Binder design against a bacterial DUF4296 domain-containing protein

Target sequence: MWQRSALIALCAVLLAACSGSDDRFVETYTDILVVRMSQRDSTDGNRQVQDVLAKHGYSEEAFRREFIERARDPERLRTLLDTARARALRHVELKAKLQQSNRQR

Starting minibinder: MSKAELLRYLREFQEKSAKSLYILEEAEKRSKNKKEKKFLKKIIRKMIWAFIDIDYKIIQFLKK

Predicted starting complex, target first:
Amino acid sequence: MWQRSALIALCAVLLAACSGSDDRFVETYTDILVVRMSQRDSTDGNRQVQDVLAKHGYSEEAFRREFIERARDPERLRTLLDTARARALRHVELKAKLQQSNRQR
Amino acid sequence: MSKAELLRYLREFQEKSAKSLYILEEAEKRSKNKKEKKFLKKIIRKMIWAFIDIDYKIIQFLKK
Repeated sequence: MWQRSALIALCAVLLAACSGSDDRFVETYTDILVVRMSQRDSTDGNRQVQDVLAKHGYSEEAFRREFIERARDPERLRTLLDTARARALRHVELKAKLQQSNRQR
Repeated sequence: MSKAELLRYLREFQEKSAKSLYILEEAEKRSKNKKEKKFLKKIIRKMIWAFIDIDYKIIQFLKK
């Protein structure tokens, strides 16, 4: 029990150190989109998405709360999601370009 | 229907659905029933994943 309290305190410190919360949200959403584009089975995708959330210091509940907080300003949320979609598309295009280059070798 | 027009409808849908998310969160916070809160959290989770799935499908549609 005390080890779990120390883990929670560590996570809280990490969250306090991250000041650009919109940037973190957009990067997290982008990474989720990238992972989803590589998967066909949503059940297996949940584990990889949990890894993305953990990479950015999110629990699933914390990400949900940040999503809903931003949803209170729908125009702002739209702008953030448009940004994330554009980044995810660029990632897919870059990956395809790198794969083409590897075949030419 | 044009690709731009379809995208406008999907963006409008997401914008309106965002309001539904915080309404459901308020209902979940007010709930005093443990089973009811768990049910609402599951619905909210599914809605957020639907946002992600719509965005993923938009990306696939916009690809050449």

The structures and binding effects described here may be plausible, but all are computed and none is measured.

1. The binder takes E to F at position 25 and D to Y at position 55. E25 rests on target I68, while D55 hydrogen-bonds to target Y29, touches L33 and forms a salt bridge with R85. Together, the substitutions appear to strongly disfavor predicted binding. No reliable pose emerges, but losing the aspartate's polar contacts is a plausible cause.

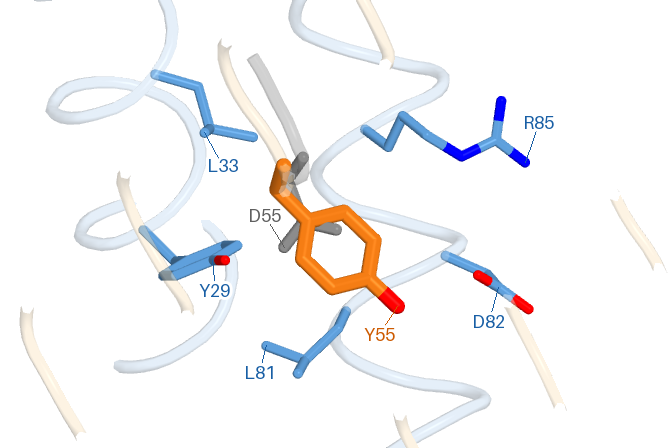
D to Y at position 55 near target Y29, L33 and R85, with the old side chain gray, the new one orange and target residues blue. Only one of the repeated predictions is pictured each time, with dashes for its possible hydrogen bonds; the text counts only contacts that most of the models share.

2. I to F at position 52, which contacts target Y29 and I32, comes with D to I at position 55, the partner of target Y29 and R85. The modelled interaction is far weaker than the reference's. The pose is again uncertain. Isoleucine cannot replace the aspartate's polar bonds, though the larger residue at 52 may also matter.

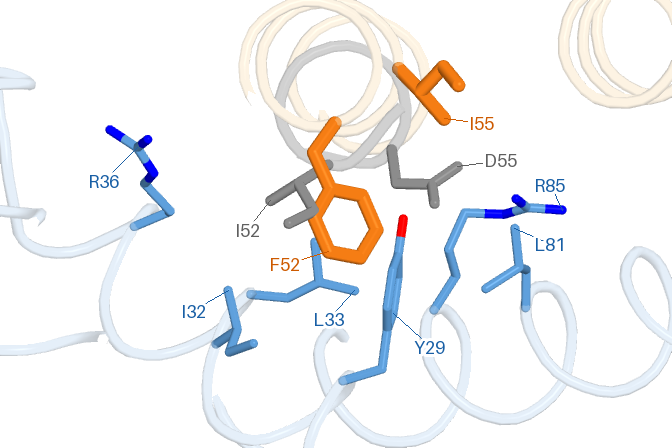
I to F at position 52 and D to I at position 55, laid onto the reference pose near target Y29, I32 and R85.

3. Y to V at position 56 and K to L at position 63 replace residues lying against target R36 and M37, and against V92, respectively. Predicted affinity rises, and this variant becomes the reference. V56 meets target L33 and M37, and L63 reaches L89 as well as V92. Both plausibly suit this hydrophobic surface.

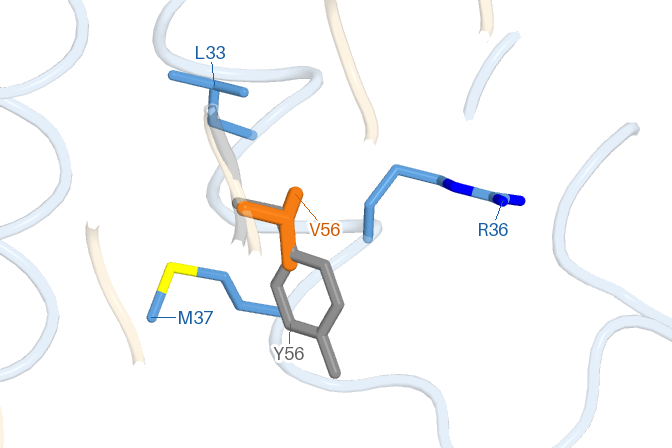
Y to V at position 56 beside target L33, R36 and M37.

4. I to Y at position 48 alters a contact with target R64, F67 and I68, and I to T at position 59 alters one with L33, M37, R85 and L89. The call is that predicted binding stays about flat, so the reference stands. Y48 gives up target I68 and T59 gives up L33, but the remaining contacts apparently suffice.

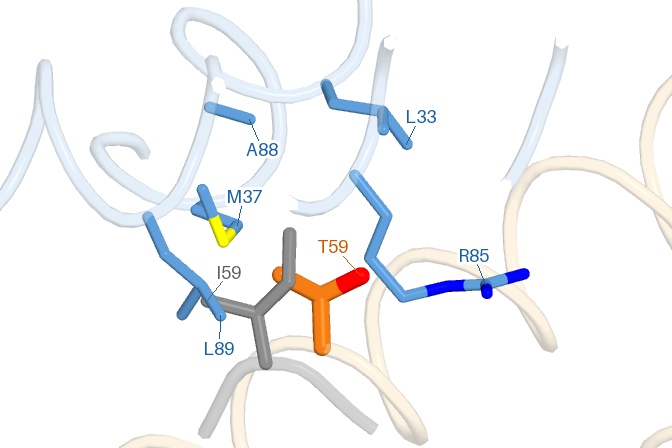
I to T at position 59 among target L33, M37, R85 and L89.

5. The substitutions are E to L at position 26, which grazes target R72, and I to V at position 58, which leans on target R85. The computed verdict is little change, and neither is kept. L26 has no lasting contact and V58 still meets R85, suggesting that the lost methyl group matters little.

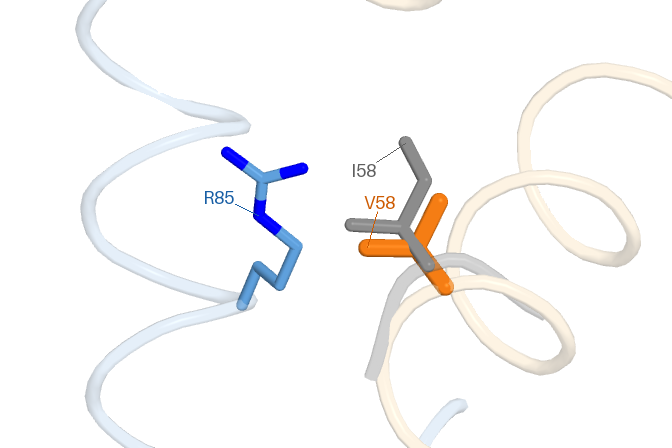
I to V at position 58 beside target R85.

6. E to Q at position 15 changes a residue that touches target P74 and forms a salt bridge with R78, while K to I at position 35 lies off the interface. The variant is predicted to engage the target more strongly and becomes the reference. Q15 keeps P74 and hydrogen-bonds to target E75, which a neutral amide may approach more easily than a carboxylate. I35 makes no contact, though an indirect contribution is possible.

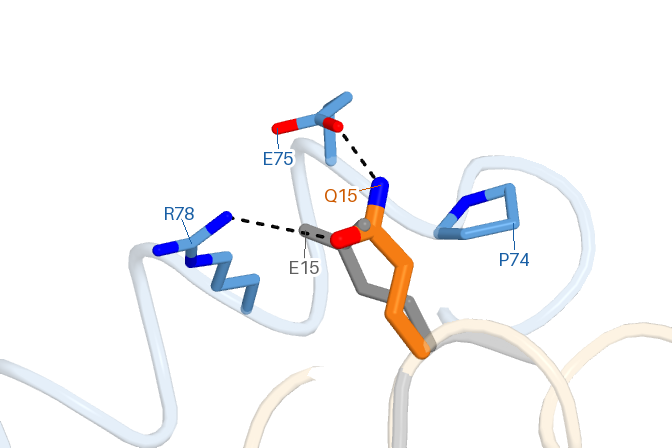
E to Q at position 15 near target P74, E75 and R78.

7. R to K at position 45 is paired with F to M at position 51. R45 forms a salt bridge with target E60. F51 contacts target F67 and L81, and its backbone hydrogen-bonds to Y29. The pair appears to disfavor predicted binding. K45 keeps the bridge, but M51 retains only F67, so the missing ring is the likelier cause.

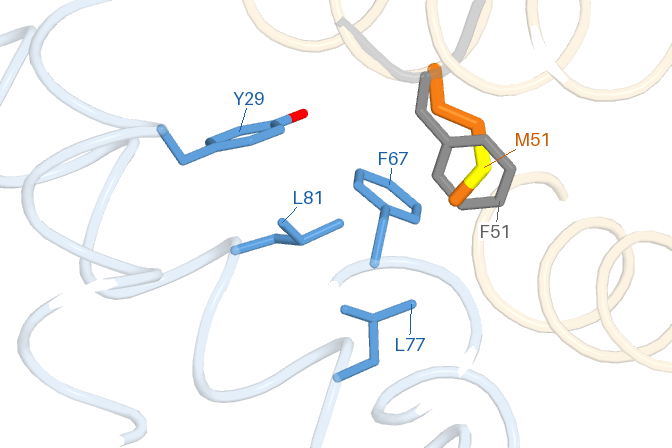
F to M at position 51 among target Y29, F67, L77 and L81.

8. The binder takes Q to K at position 60, which has no regular target contact, and L to A at position 62, which touches target L89. Its modelled interaction is stronger, making it the new reference. K60 lies against target M37, while A62 only brushes L89. Lysine's long aliphatic stem may add useful packing, but the two effects cannot be separated.

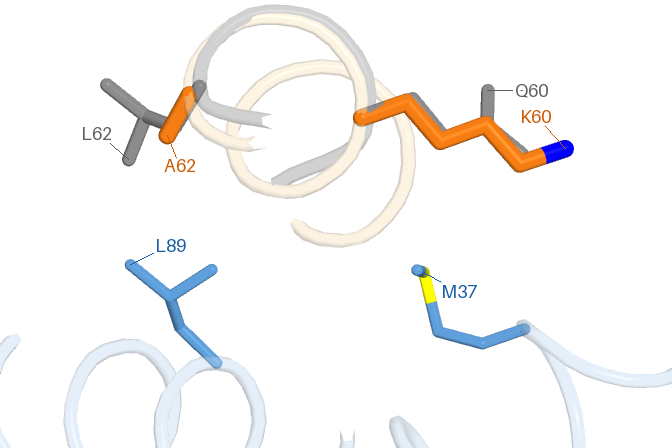
Q to K at position 60 and L to A at position 62 near target M37 and L89.

9. S to E at position 31, in a binder loop away from the target, accompanies F to M at position 51, which contacts target Y29 and F67. Predicted affinity falls. E31 touches nothing on the target and M51 loses the backbone bond to Y29, pointing to the methionine as a poor substitute for the ring.

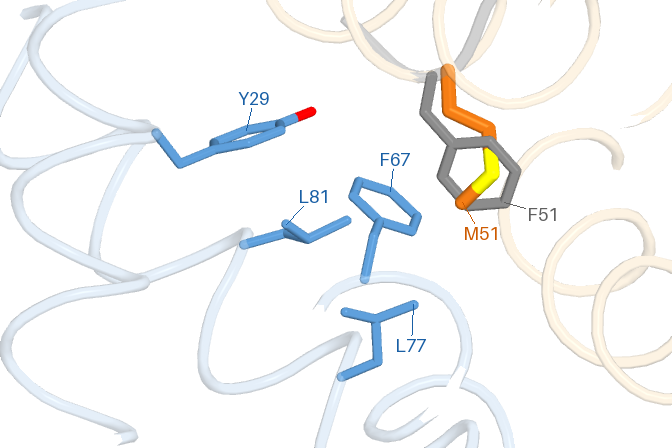
F to M at position 51 near target Y29 and F67.

10. Q to V at position 15, beside target P74 and E75, joins F to M at position 51, beside target Y29 and F67. The call is that predicted binding is sharply down. V15 touches only target R78, and M51 again lacks the Y29 bond. Giving up the E75 hydrogen bond as well may deepen the loss.

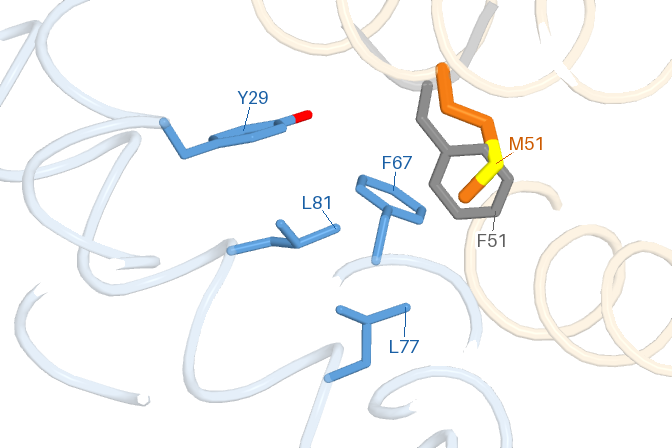
F to M at position 51 with target Y29, F67, L77 and L81.

11. R to K at position 11 is combined with F to M at position 51, the contact for target Y29 and F67. R11 forms a salt bridge with target D82, close to the positively charged R78 and R85. The computed verdict is strongly detrimental. K11 loses the bridge yet stays near R85, and M51 loses the Y29 bond. Either could contribute.

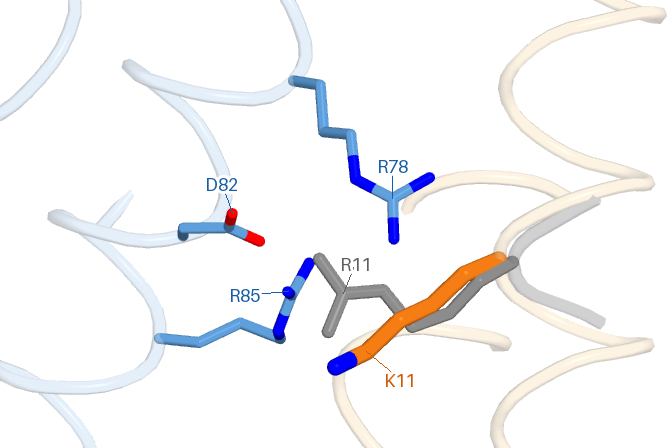
R to K at position 11 near target R78, D82 and R85.

12. I to Y at position 52 and V to W at position 56 enlarge residues touching target Y29 and I32, and M37, respectively. The variant is predicted to engage the target far less strongly. Y52 adds target F63 and W56 hydrogen-bonds to the backbone of target R36, but binder K60 loses target M37. The extra bulk may disturb the fit despite the added contacts.

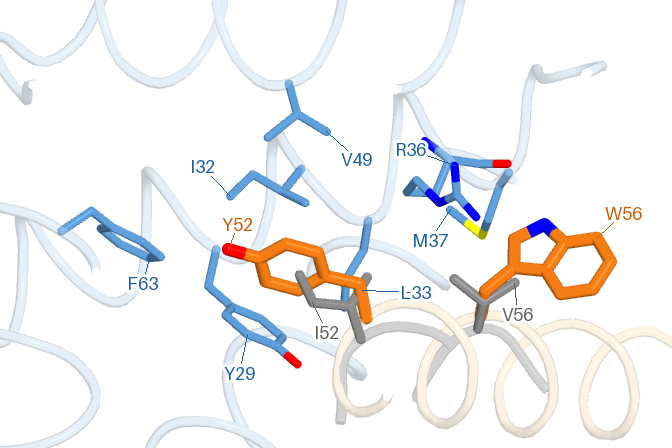
I to Y at position 52 and V to W at position 56 among target Y29, I32, R36, M37 and F63.

13. R to K at position 45 comes with I to V at position 48. In the reference, R45 forms salt bridges with target D44 and E60, and I48 touches target R64 and F67. Together they appear to strongly disfavor predicted binding. V48 keeps its partners and adds target I68, whereas K45 loses both bridges. Arginine's broad charged group may span the two acids better.

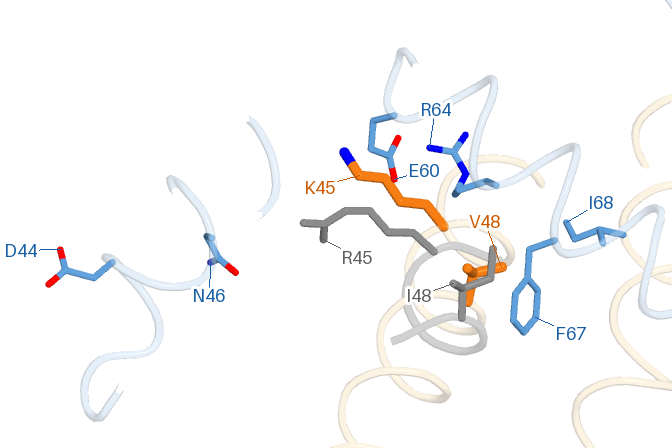
R to K at position 45 and I to V at position 48 near target D44, E60, R64, F67 and I68.

14. R to K at position 11, the partner of target D82, is paired with E to S at position 25, which forms a salt bridge with target R64 and touches I68. The modelled interaction roughly matches that of the reference, which stays. Both bridges disappear, though S25 keeps I68. They therefore seem dispensable, which shifts suspicion in trial 11 toward position 51.

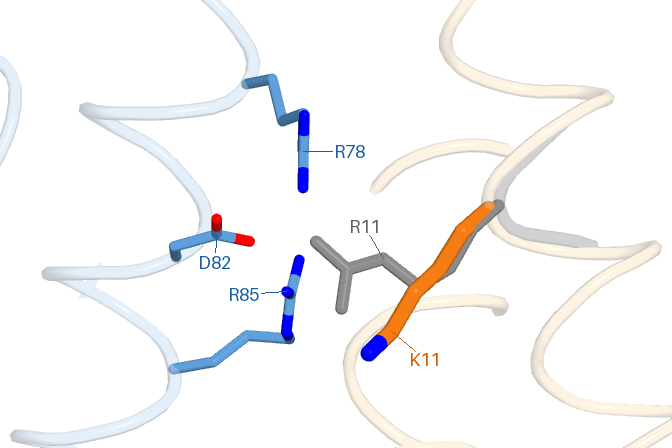
R to K at position 11 beside target R78, D82 and R85.

15. A to Y at position 18, facing target A71 and P74, accompanies R to K at position 45, facing target D44 and E60. Predicted affinity drops steeply. Y18 additionally reaches target F67, L77, R78 and L81, but binder F51 loses its bond to target Y29, and K45 bridges only to E60. The tyrosine may crowd the interface, with the lysine possibly sharing the blame.

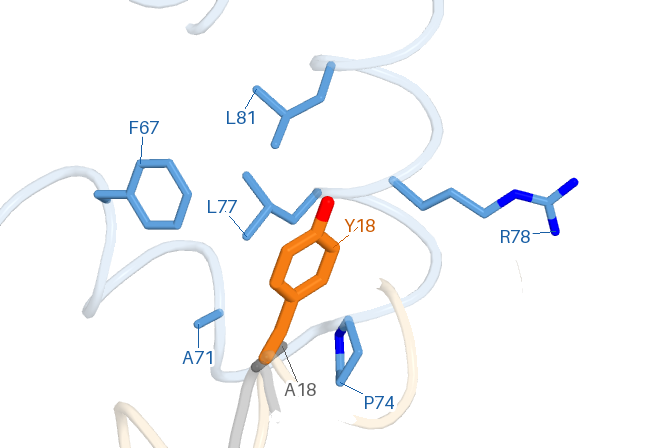
A to Y at position 18 among target F67, A71, P74, L77, R78 and L81.

16. I to F at position 52, on target Y29 and I32, comes with D to L at position 53, which forms a salt bridge with target R36. The call is that predicted binding is down. F52 adds target L33 and F63, while L53 loses contact altogether. The lost bridge, an oversized ring or both could be responsible.

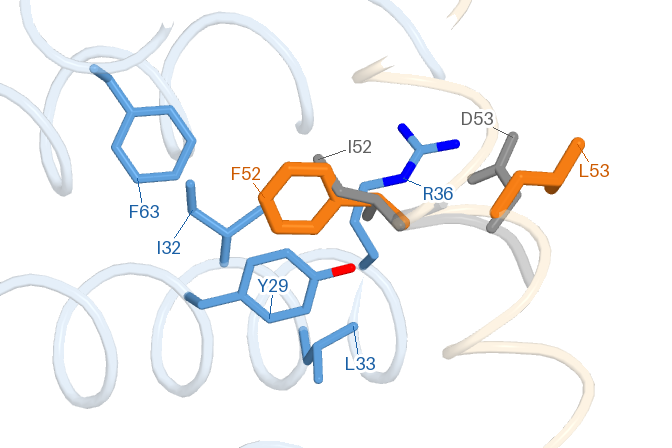
I to F at position 52 and D to L at position 53 near target Y29, I32, L33, R36 and F63.

17. R to N at position 45, the partner of target D44 and E60, joins V to W at position 56, on target M37. The computed verdict is strongly detrimental. Short, neutral N45 reaches neither acid. W56 touches target R36 and M37, and binder K60 again loses that methionine, suggesting that the tryptophan displaces it.

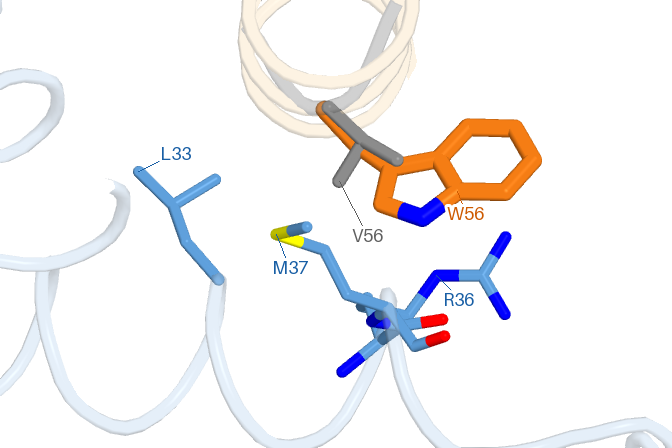
V to W at position 56 beside target L33, R36 and M37.

The best design overall comes from trial 8 and is predicted to bind far better than the start, with a confidently modelled interface. It carries Q15, I35, V56, K60, A62 and L63.

Final sequence: MSKAELLRYLREFQQKSAKSLYILEEAEKRSKNKIEKKFLKKIIRKMIWAFIDIDVKIIKFALK

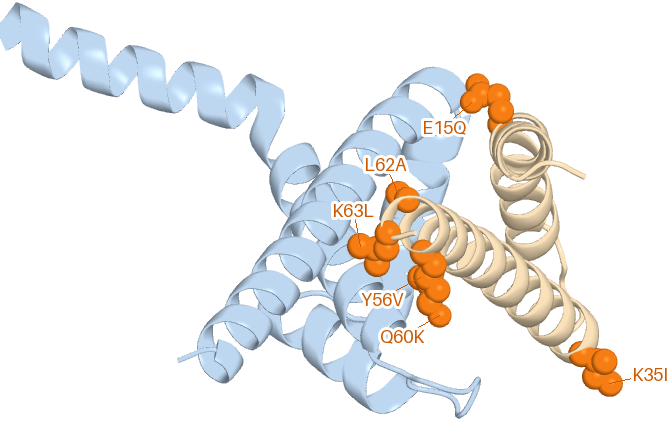
The final complex, with the target pale blue, the binder pale orange and side chains that differ from the start shown as orange spheres.

The predictions favor a binder whose second helix combines close hydrophobic packing with a few well-placed charges, although every substitution was tested in a pair. Binder F51 and I52 form the center, against target Y29, I32 and F67. Around them, the favored residues are arginine at 45 for target D44 and E60, aspartate at 53 for target R36, and aspartate at 55 for target Y29 and R85. The target's L33, M37, L89 and V92 surface appears to suit valine at 56, leucine at 63 and the stem of lysine at 60. On the first helix, the models favor a small residue at 18 and glutamine at 15, facing target P74 and E75.

Binder positions 11, 25, 26, 58 and 59 appear to tolerate the milder changes tried, and 48 accepts tyrosine. The predictions argue against methionine at 51, replacing R45 or D55, and placing large aromatics at 18 or 52 or tryptophan at 56, even when those rings touch more of the target.